# Shaping a minibinder against Cas2

A tyrosine on a loop, near a lysine-rich helix, is the landmark of this site on the bacterial CRISPR-associated endoribonuclease Cas2. Every structure and outcome described here is a computed prediction, and none has been checked by experiment.

Target sequence: MLIISYDIANDKIRTKFSKFLTKYGRRIQYSVYEIQNSDRLLSVIQAEIEGTFEPQFSPADTVLIVPISLADEKKIIKYGYGANDDLDFLFIE

Starting binder: SEAIEDAYIDYVEGIVKGAPSTAEAVRLTAELVRTTEDPELRLIAELYFERQQRRLRRERAAALQ

A model of the two together, with the target as the first chain:
């Protein structure tokens, strides 16, 4: 998988970025997305970041893309309550 | 389109900024998620709902200190 984590100060730019990532994966934390590890998909995502989003970043804004092997995916450790992966489930309650 | 996206973002931001409290912002965005039939507007409302929920949790945590 690809883990994409971001810290974007401007609310409108952050919203557009979150919406963009939802096309390719799912949100697993507030500013963290899980995306399929595909070279083609990574190239599309990098092109959009470089062409559309990065020019709009403030100086402190960052995006991290971390590739994780299938073997290391199984080693991911989570702590805390409410670790639901389905945001729509949370709204139903 | 980008124009529709910007209009939806401005609409939901207006709801959040117009709310008298973070708790009301949570309620209003949750209602929008449940009632809208447009998937793009629903997605944007979901993103603002989660953002307001996080803000509310931080406010409540600060109030316990």
């Amino acid at each position: 998988m690809l883990i994409i984590s971001y810290d974007i100060a401007n609310d409108k730019i952050r919203t557009k970025f979150s919406k963009f990532l939802t096309k390719y994966g799912r949100r697993i934390q507030y500013s963290v997305y899980e995306i399929q590890n595909s070279d083609r998909l990574l190239s599309v995502i990098q092109a959009e970041i470089e062409g559309t989003f990065e020019p709009q970043f403030s100086p402190a804004d960052t995006v991290l893309i971390v590739p994780i092997s299938l073997a290391d995916e199984k080693k991911i450790i989570k702590y805390g309550y409410g670790a639901n992966d389905d945001l729509d489930f949370l709204f139903i309650e | 389109s980008e124009a529709i996206e910007d209009a939806y973002i401005d609409y939901v931001e207006g709801i959040v900024k117009g709310a008298p409290s973070t708790a009301e912002a949570v309620r209003l965005t949750a209602e929008l998620v449940r009632t809208t039939e447009d998937p793009e507007l629903r997605l944007i409302a979901e993103l603002y709902f989660e953002r307001q929920q996080r803000r509310l949790r931080r406010e409540r945590a600060a109030a316990l200190q």

The 65-residue starting binder has no reliably predicted position on Cas2. Each design makes one or more swaps in the baseline, the best binder so far. Residues of Cas2 are always marked as the target's; all others belong to the binder.

## Design 1: R51→F

Q: Does R51→F cost us anything in predicted binding to Cas2?

A: No, it gains predicted binding. The binder now takes up a defined position, with F51 on helix 3 resting against target R14 and Y30. The ring plausibly suits both the tyrosine and the arginine's hydrocarbon stem, whereas R51 may fit poorly beside another arginine. This becomes the baseline.

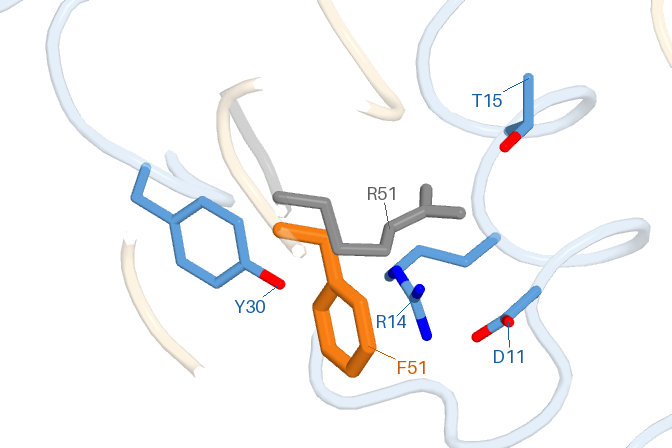
R51→F, with the old side chain in gray, the new one in orange, and target D11, R14, T15 and Y30 in blue. Only one of the repeated predictions is pictured each time, with dashes for its possible hydrogen bonds; the text counts only contacts that most of the models share.

## Design 2: F49→D

Q: Say we put F49→D into the binder. Is the prediction a gain, a loss or no real change?

A: No real change is predicted. F49, on helix 3, only grazes target L90, and aspartate finds no lasting partner, so the ring seems to contribute little. The baseline stays.

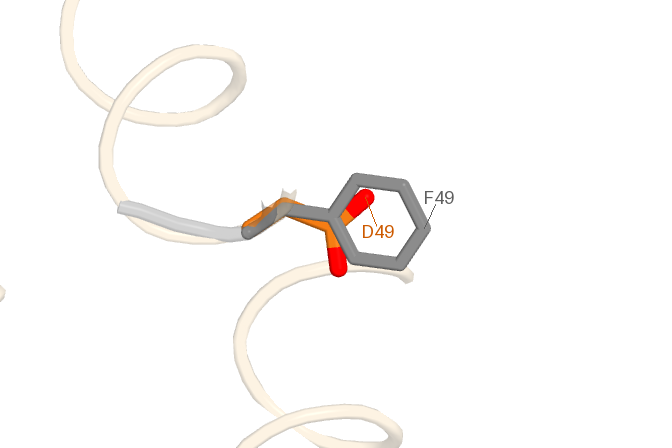
F49→D, with the old binder laid onto the new pose and no target residue near enough to draw.

## Design 3: L43→N

Q: What is the impact of L43→N on modelled binding strength?

A: Modelled strength decreases. L43, on helix 3, lies against target K19 and T22, and with asparagine the binder's placement becomes uncertain. A polar amide is probably a poor match for the nonpolar parts of those side chains. Leucine stays.

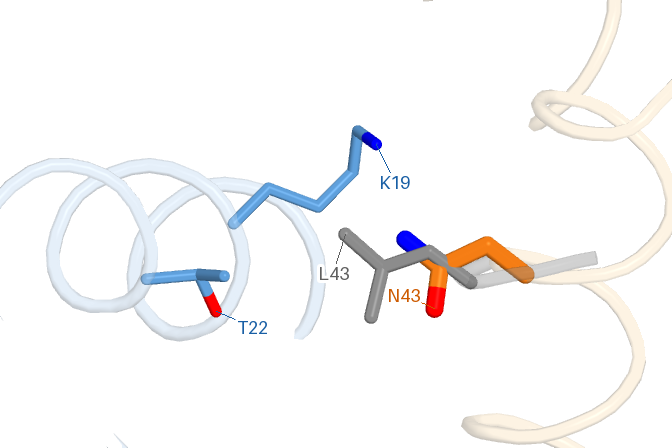
L43→N beside target K19 and T22.

## Design 4: E46→D/F49→I

Q: What consequence does E46→D/F49→I have for predicted binding?

A: Predicted binding becomes weaker. The binder loses its defined position, although on helix 3 E46 has no steady partner and F49 merely brushes target L90. The contacts do not explain this loss, and neither swap is kept.

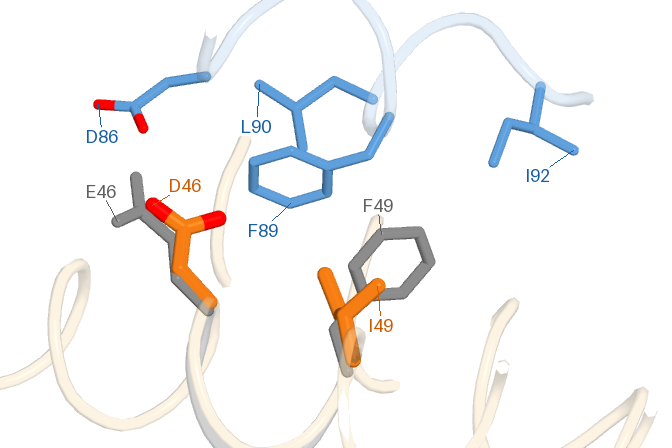
E46→D/F49→I laid onto the earlier design's pose, near target D86, F89, L90 and I92.

## Design 5: E40→D/E50→R

Q: Is the binder expected to be worse than the baseline after E40→D/E50→R?

A: Yes, it is expected to bind far worse. In the baseline, these helix 3 glutamates form salt bridges, E40 with target K19 and E50 with target R27. The variant cannot be placed reliably. Aspartate shortens one acid's reach and arginine reverses the other's charge, so either or both could be responsible. The baseline stands.

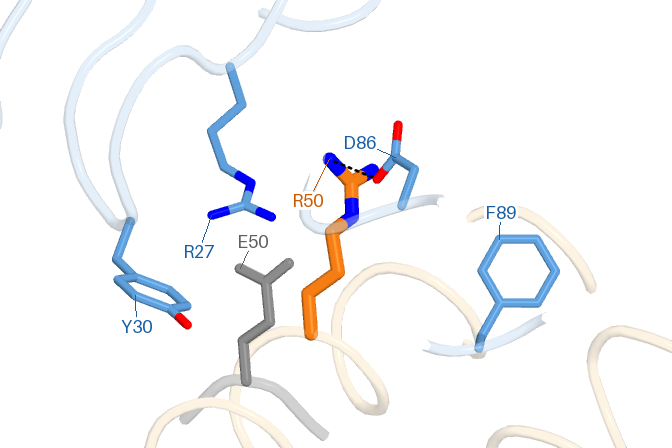
E50→R with target R27, Y30, D86 and F89.

## Design 6: L43→K/E46→Y

Q: Is computed binding enhanced by L43→K/E46→Y?

A: No, computed binding is diminished. No clear binding arrangement remains. Lysine puts a positive charge where leucine meets target K19 and T22, a likely source of repulsion. E46 has no steady contact to lose, but the bulky tyrosine may also matter. Both swaps are dropped.

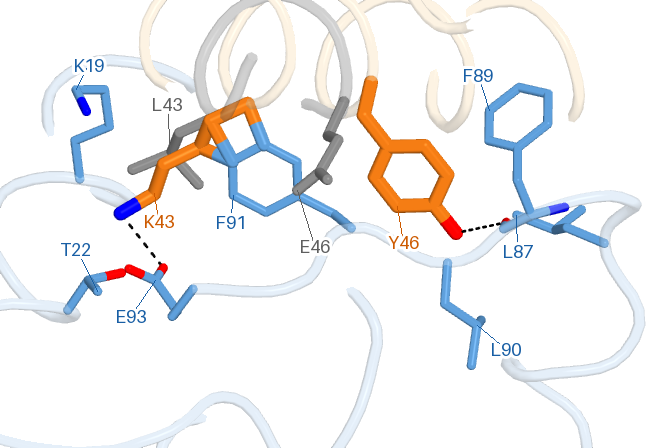
L43→K/E46→Y with target residues including K19, T22, F89 and L90.

## Design 7: F49→Y

Q: Does F49→Y cost any predicted binding?

A: No cost; predicted binding holds. The faint touch on target L90 fades, and the added hydroxyl gains no consistent partner on Cas2. The baseline keeps F49.

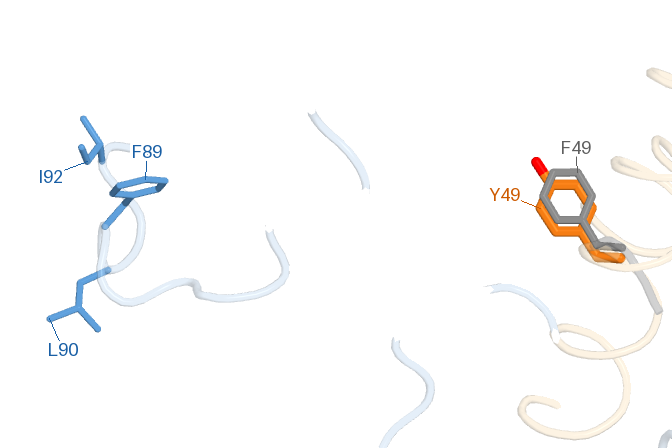
F49→Y near target F89, L90 and I92.

## Design 8: L43→G

Q: Say we build in L43→G. Gain, loss or no real change in modelled binding?

A: A modelled loss. Glycine has no side chain to set against target K19 and T22. Elsewhere, E5 loses its packing and salt bridge with target K19, and L47 parts from target T15. Leucine may therefore help seat the surrounding interface, though glycine could also loosen the helix. L43 is retained.

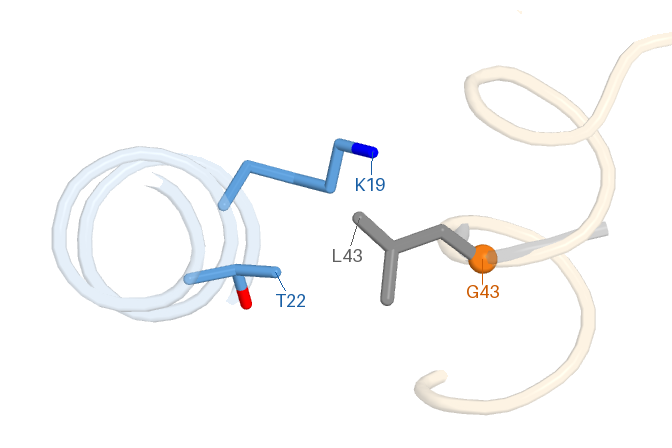
L43→G beside target K19 and T22.

## Design 9: F49→L

Q: How does F49→L affect predicted binding strength?

A: Predicted strength is essentially unaffected. Leucine does not maintain the marginal contact with target L90. With acidic, aromatic and aliphatic replacements all faring alike, position 49 appears to lie outside the working interface. The baseline is unchanged.

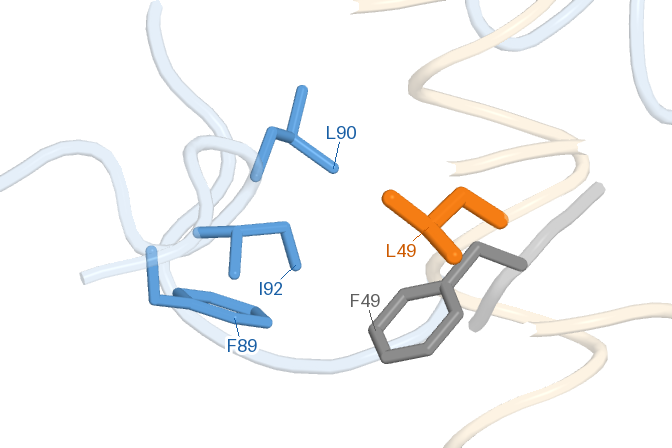
F49→L near target F89, L90 and I92.

## Design 10: R54→Q

Q: What does R54→Q mean for computed binding?

A: Very little; computed binding is about the same. Glutamine on helix 3 leans on target Y30 as arginine does, suggesting that this contact needs no positive charge. E50 also gains packing against target R27, without evident benefit. The swap is not carried forward.

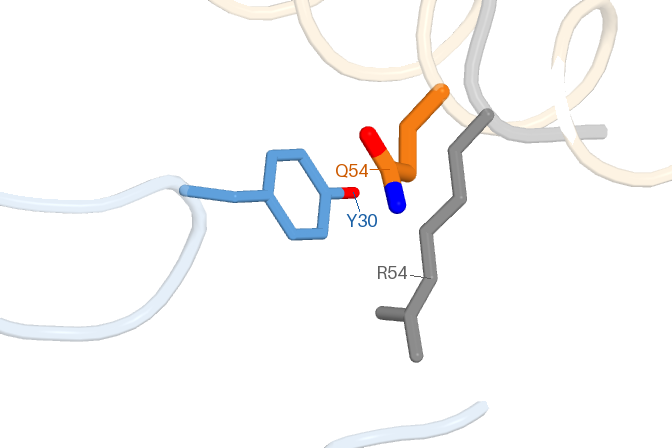
R54→Q beside target Y30.

## Design 11: D10→L

Q: Is the binder predicted to be worse than the baseline after D10→L?

A: Yes, it is predicted to bind far worse. D10, on helix 1, forms a salt bridge with target K12. Leucine cannot pair with that charge, and the binder's position becomes uncertain, which suggests that the bridge is an important anchor. D10 stays.

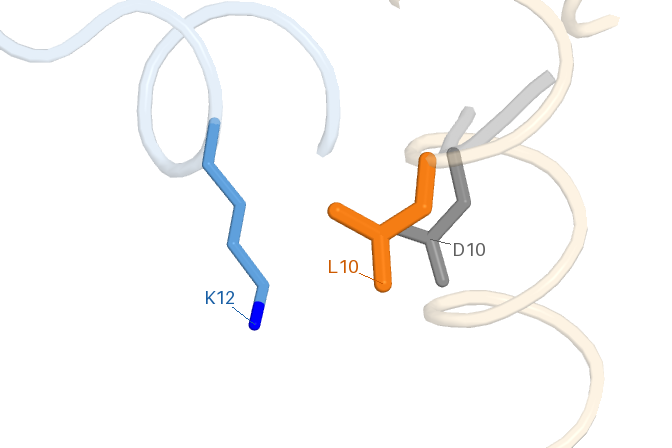
D10→L beside target K12.

## Design 12: Y48→R

Q: Does Y48→R enhance modelled binding?

A: No, modelled binding is diminished. Y48, on helix 3, sits against target D11 and T15, and with arginine the binder has no dependable placement. Although arginine could in principle pair with the aspartate, the ring's broad surface seems more useful here. Tyrosine is kept.

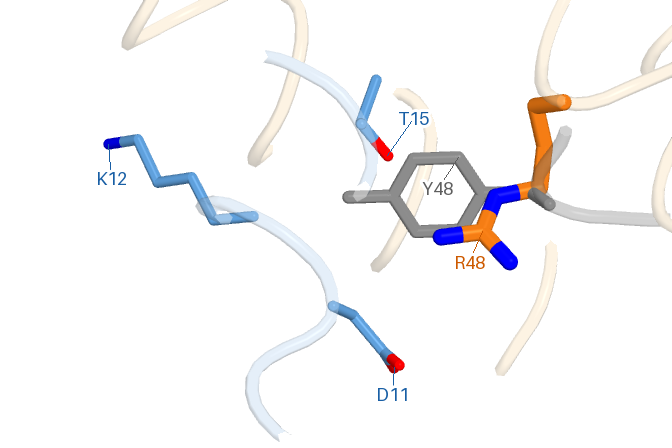
Y48→R with target D11, K12 and T15.

## Design 13: E40→W/L47→T

Q: Does E40→W/L47→T cost us any predicted binding?

A: Yes, the predicted loss is large. Tryptophan removes the acid that pairs with target K19. Threonine is smaller and more polar than L47, which covers target T15 and S18 from the middle of helix 3. The variant settles into no clear position, and the two effects cannot be separated. Neither swap is kept.

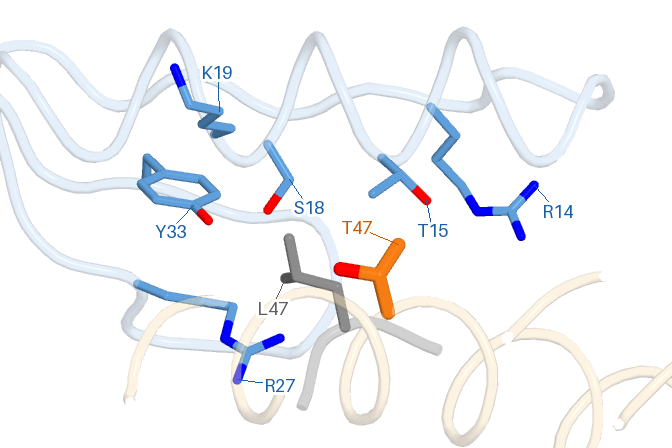
L47→T with target R14, T15, S18, K19, R27 and Y33.

## Design 14: E5→W

Q: Say we introduce E5→W. Gain, loss or no real change in expected binding?

A: A loss is expected. E5, on helix 1, lies along target K19 and forms a salt bridge with it. Tryptophan leaves the binder's placement in doubt, so a large ring apparently cannot stand in for the negative charge. E5 stays.

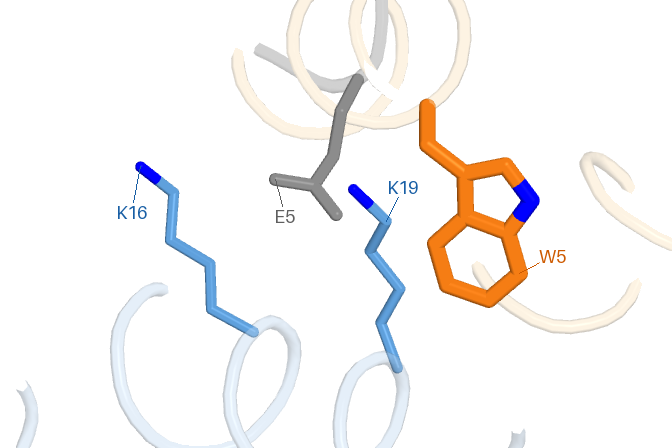
E5→W near target K16 and K19.

## Design 15: E13→D/R54→H

Q: What is the impact of E13→D/R54→H on predicted binding strength?

A: Predicted strength increases greatly. On helix 1, the shorter D13 still touches target K12, though it sits near the like charge of target D11. H54 keeps the contact with target Y30, now ring against ring. Elsewhere, K17 gains a salt bridge with target D11, and E50 gains packing against target R27.

The pair may improve how both helices sit, but neither swap can be credited alone. The E50 packing is unlikely to be the whole explanation, since it also appears in design 10. This is the new baseline.

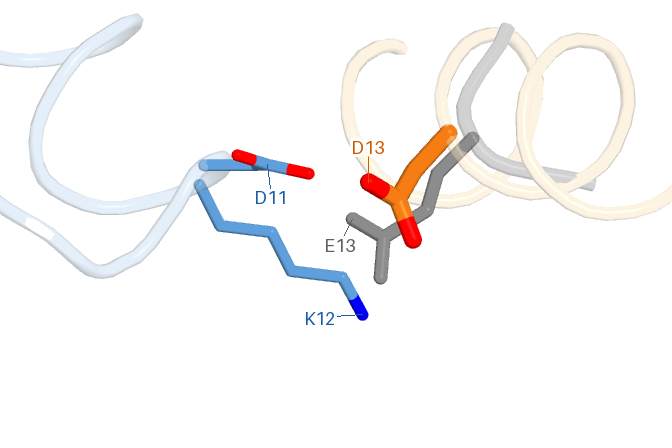
E13→D beside target D11 and K12.

## Design 16: F51→K

Q: What consequence does F51→K have for modelled binding?

A: Modelled binding becomes stronger. Lysine gives up the contact with target Y30, still lies against target R14, and adds a salt bridge with target D11. That bridge seems to outweigh the nearby positive charge of target R14.

Charge alone may not suffice, because the starting binder has arginine here. Lysine's slimmer tip, or the swaps now present at 13 and 54, could make the difference. K51 joins the baseline.

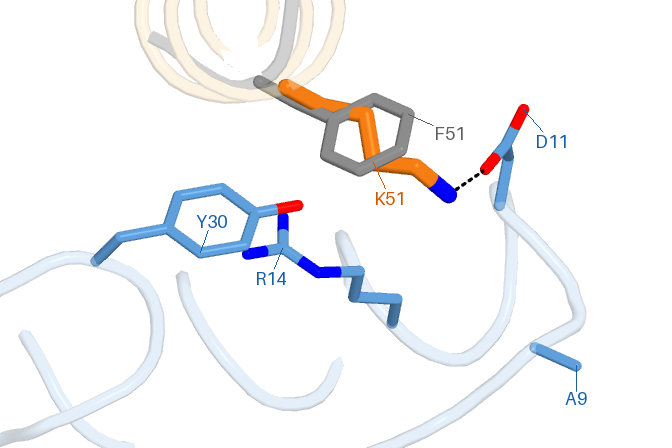
F51→K with target A9, D11, R14 and Y30.

## Design 17: E5→D/E50→L

Q: Is computed binding worse after E5→D/E50→L than in the baseline?

A: Yes, computed binding is far worse. D5 preserves the salt bridge with target K19, whereas L50 touches target R27 without pairing with its charge. E40 also loses packing against target K19, L43 leaves target T22, and K51 loses its bridge to target D11. The missing acid at 50 is a plausible cause, though shortening E5 could also shift the binder. Both swaps are dropped.

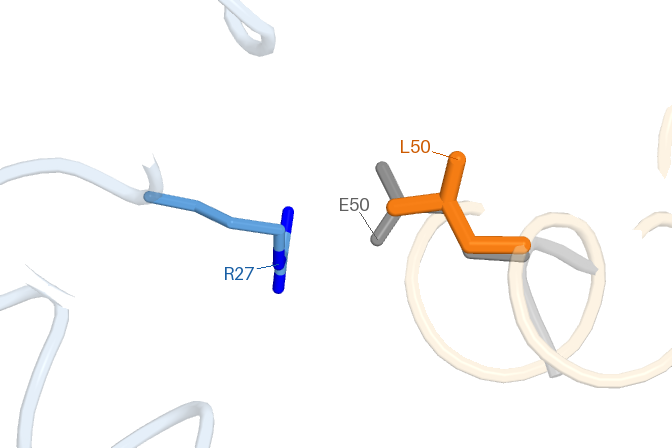
E50→L beside target R27.

## Design 18: H54→I

Q: Is predicted binding enhanced by H54→I?

A: No, predicted binding is diminished. Isoleucine still meets target Y30, and I44 picks up target T15. However, L47 loses target K19, E50 stops packing against target R27, and the bridge from K51 to target D11 breaks. The branched side chain may nudge helix 3 into a poorer fit. H54 stays.

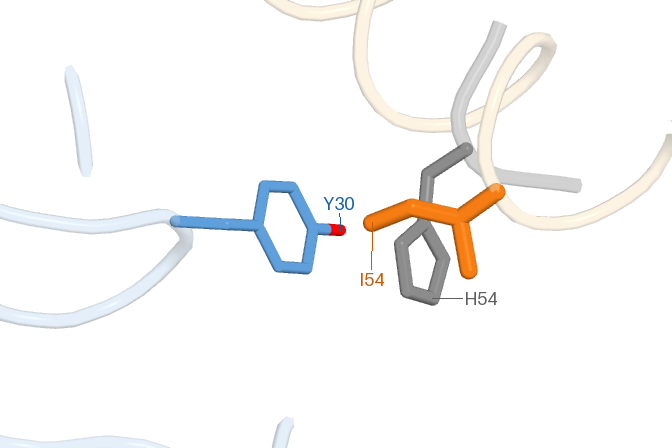
H54→I beside target Y30.

## Design 19: E40→G/L47→F

Q: Does E40→G/L47→F cost anything in modelled binding?

A: Yes, modelled binding falls. Glycine gives up the packing and salt bridge with target K19. F47 keeps leucine's contacts with target T15, S18 and K19 and reaches target T22, which L43 loses. I44 gains target T15, E50 bridges to target R14, and K51 hydrogen-bonds to the backbone of target A9. These additions may fail to offset losing E40, or the larger ring may itself be unfavorable. The baseline stands.

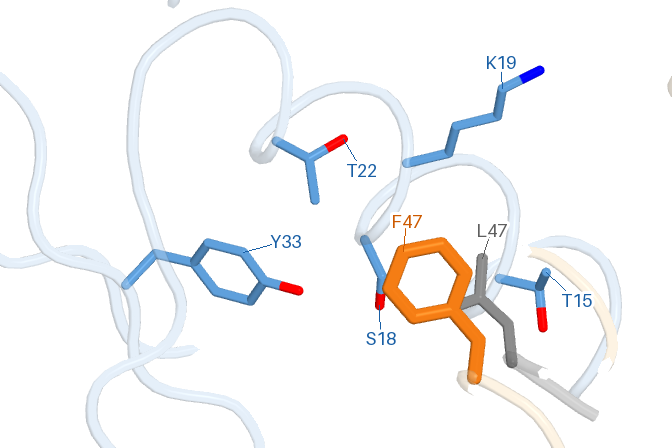
L47→F with target T15, S18, K19, T22 and Y33.

## The resulting binder

The best overall is design 16, which carries E13→D/R51→K/R54→H relative to the start. It is predicted to bind far better than the starting binder, with a confidently modelled interface.

Final sequence: SEAIEDAYIDYVDGIVKGAPSTAEAVRLTAELVRTTEDPELRLIAELYFEKQQHRLRRERAAALQ

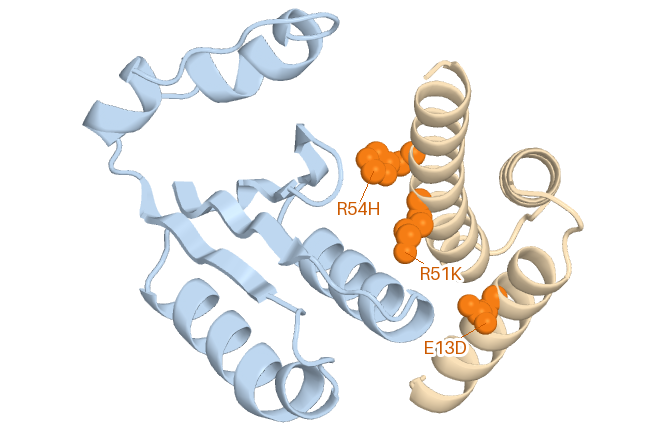
The final complex, with Cas2 in pale blue, the binder in pale orange and the side chains that differ from the start as orange spheres.

## What Cas2 wants from a binder

The predictions favor acids facing the site's positive charges: E5 and E40 at target K19, D10 at target K12, and E50 at target R27. D6 also pairs with target K16, though it is never varied. The acidic target D11 is met by two lysines, K17 and K51.

Among these charges, the predictions favor nonpolar and aromatic packing along the target's helix: leucine at 43 and tyrosine at 48, alongside I9, I44 and L47. Against target Y30, histidine at 54 is preferred to isoleucine, and its large predicted gain comes jointly with aspartate at 13. Position 49 tolerates varied single swaps.

The predictions argue against removing the bridging acids, putting a polar residue or glycine at 43, or trading the ring at 48 for arginine. They also caution against judging a swap by its own contacts, since it can keep or add some while the rest of the interface suffers.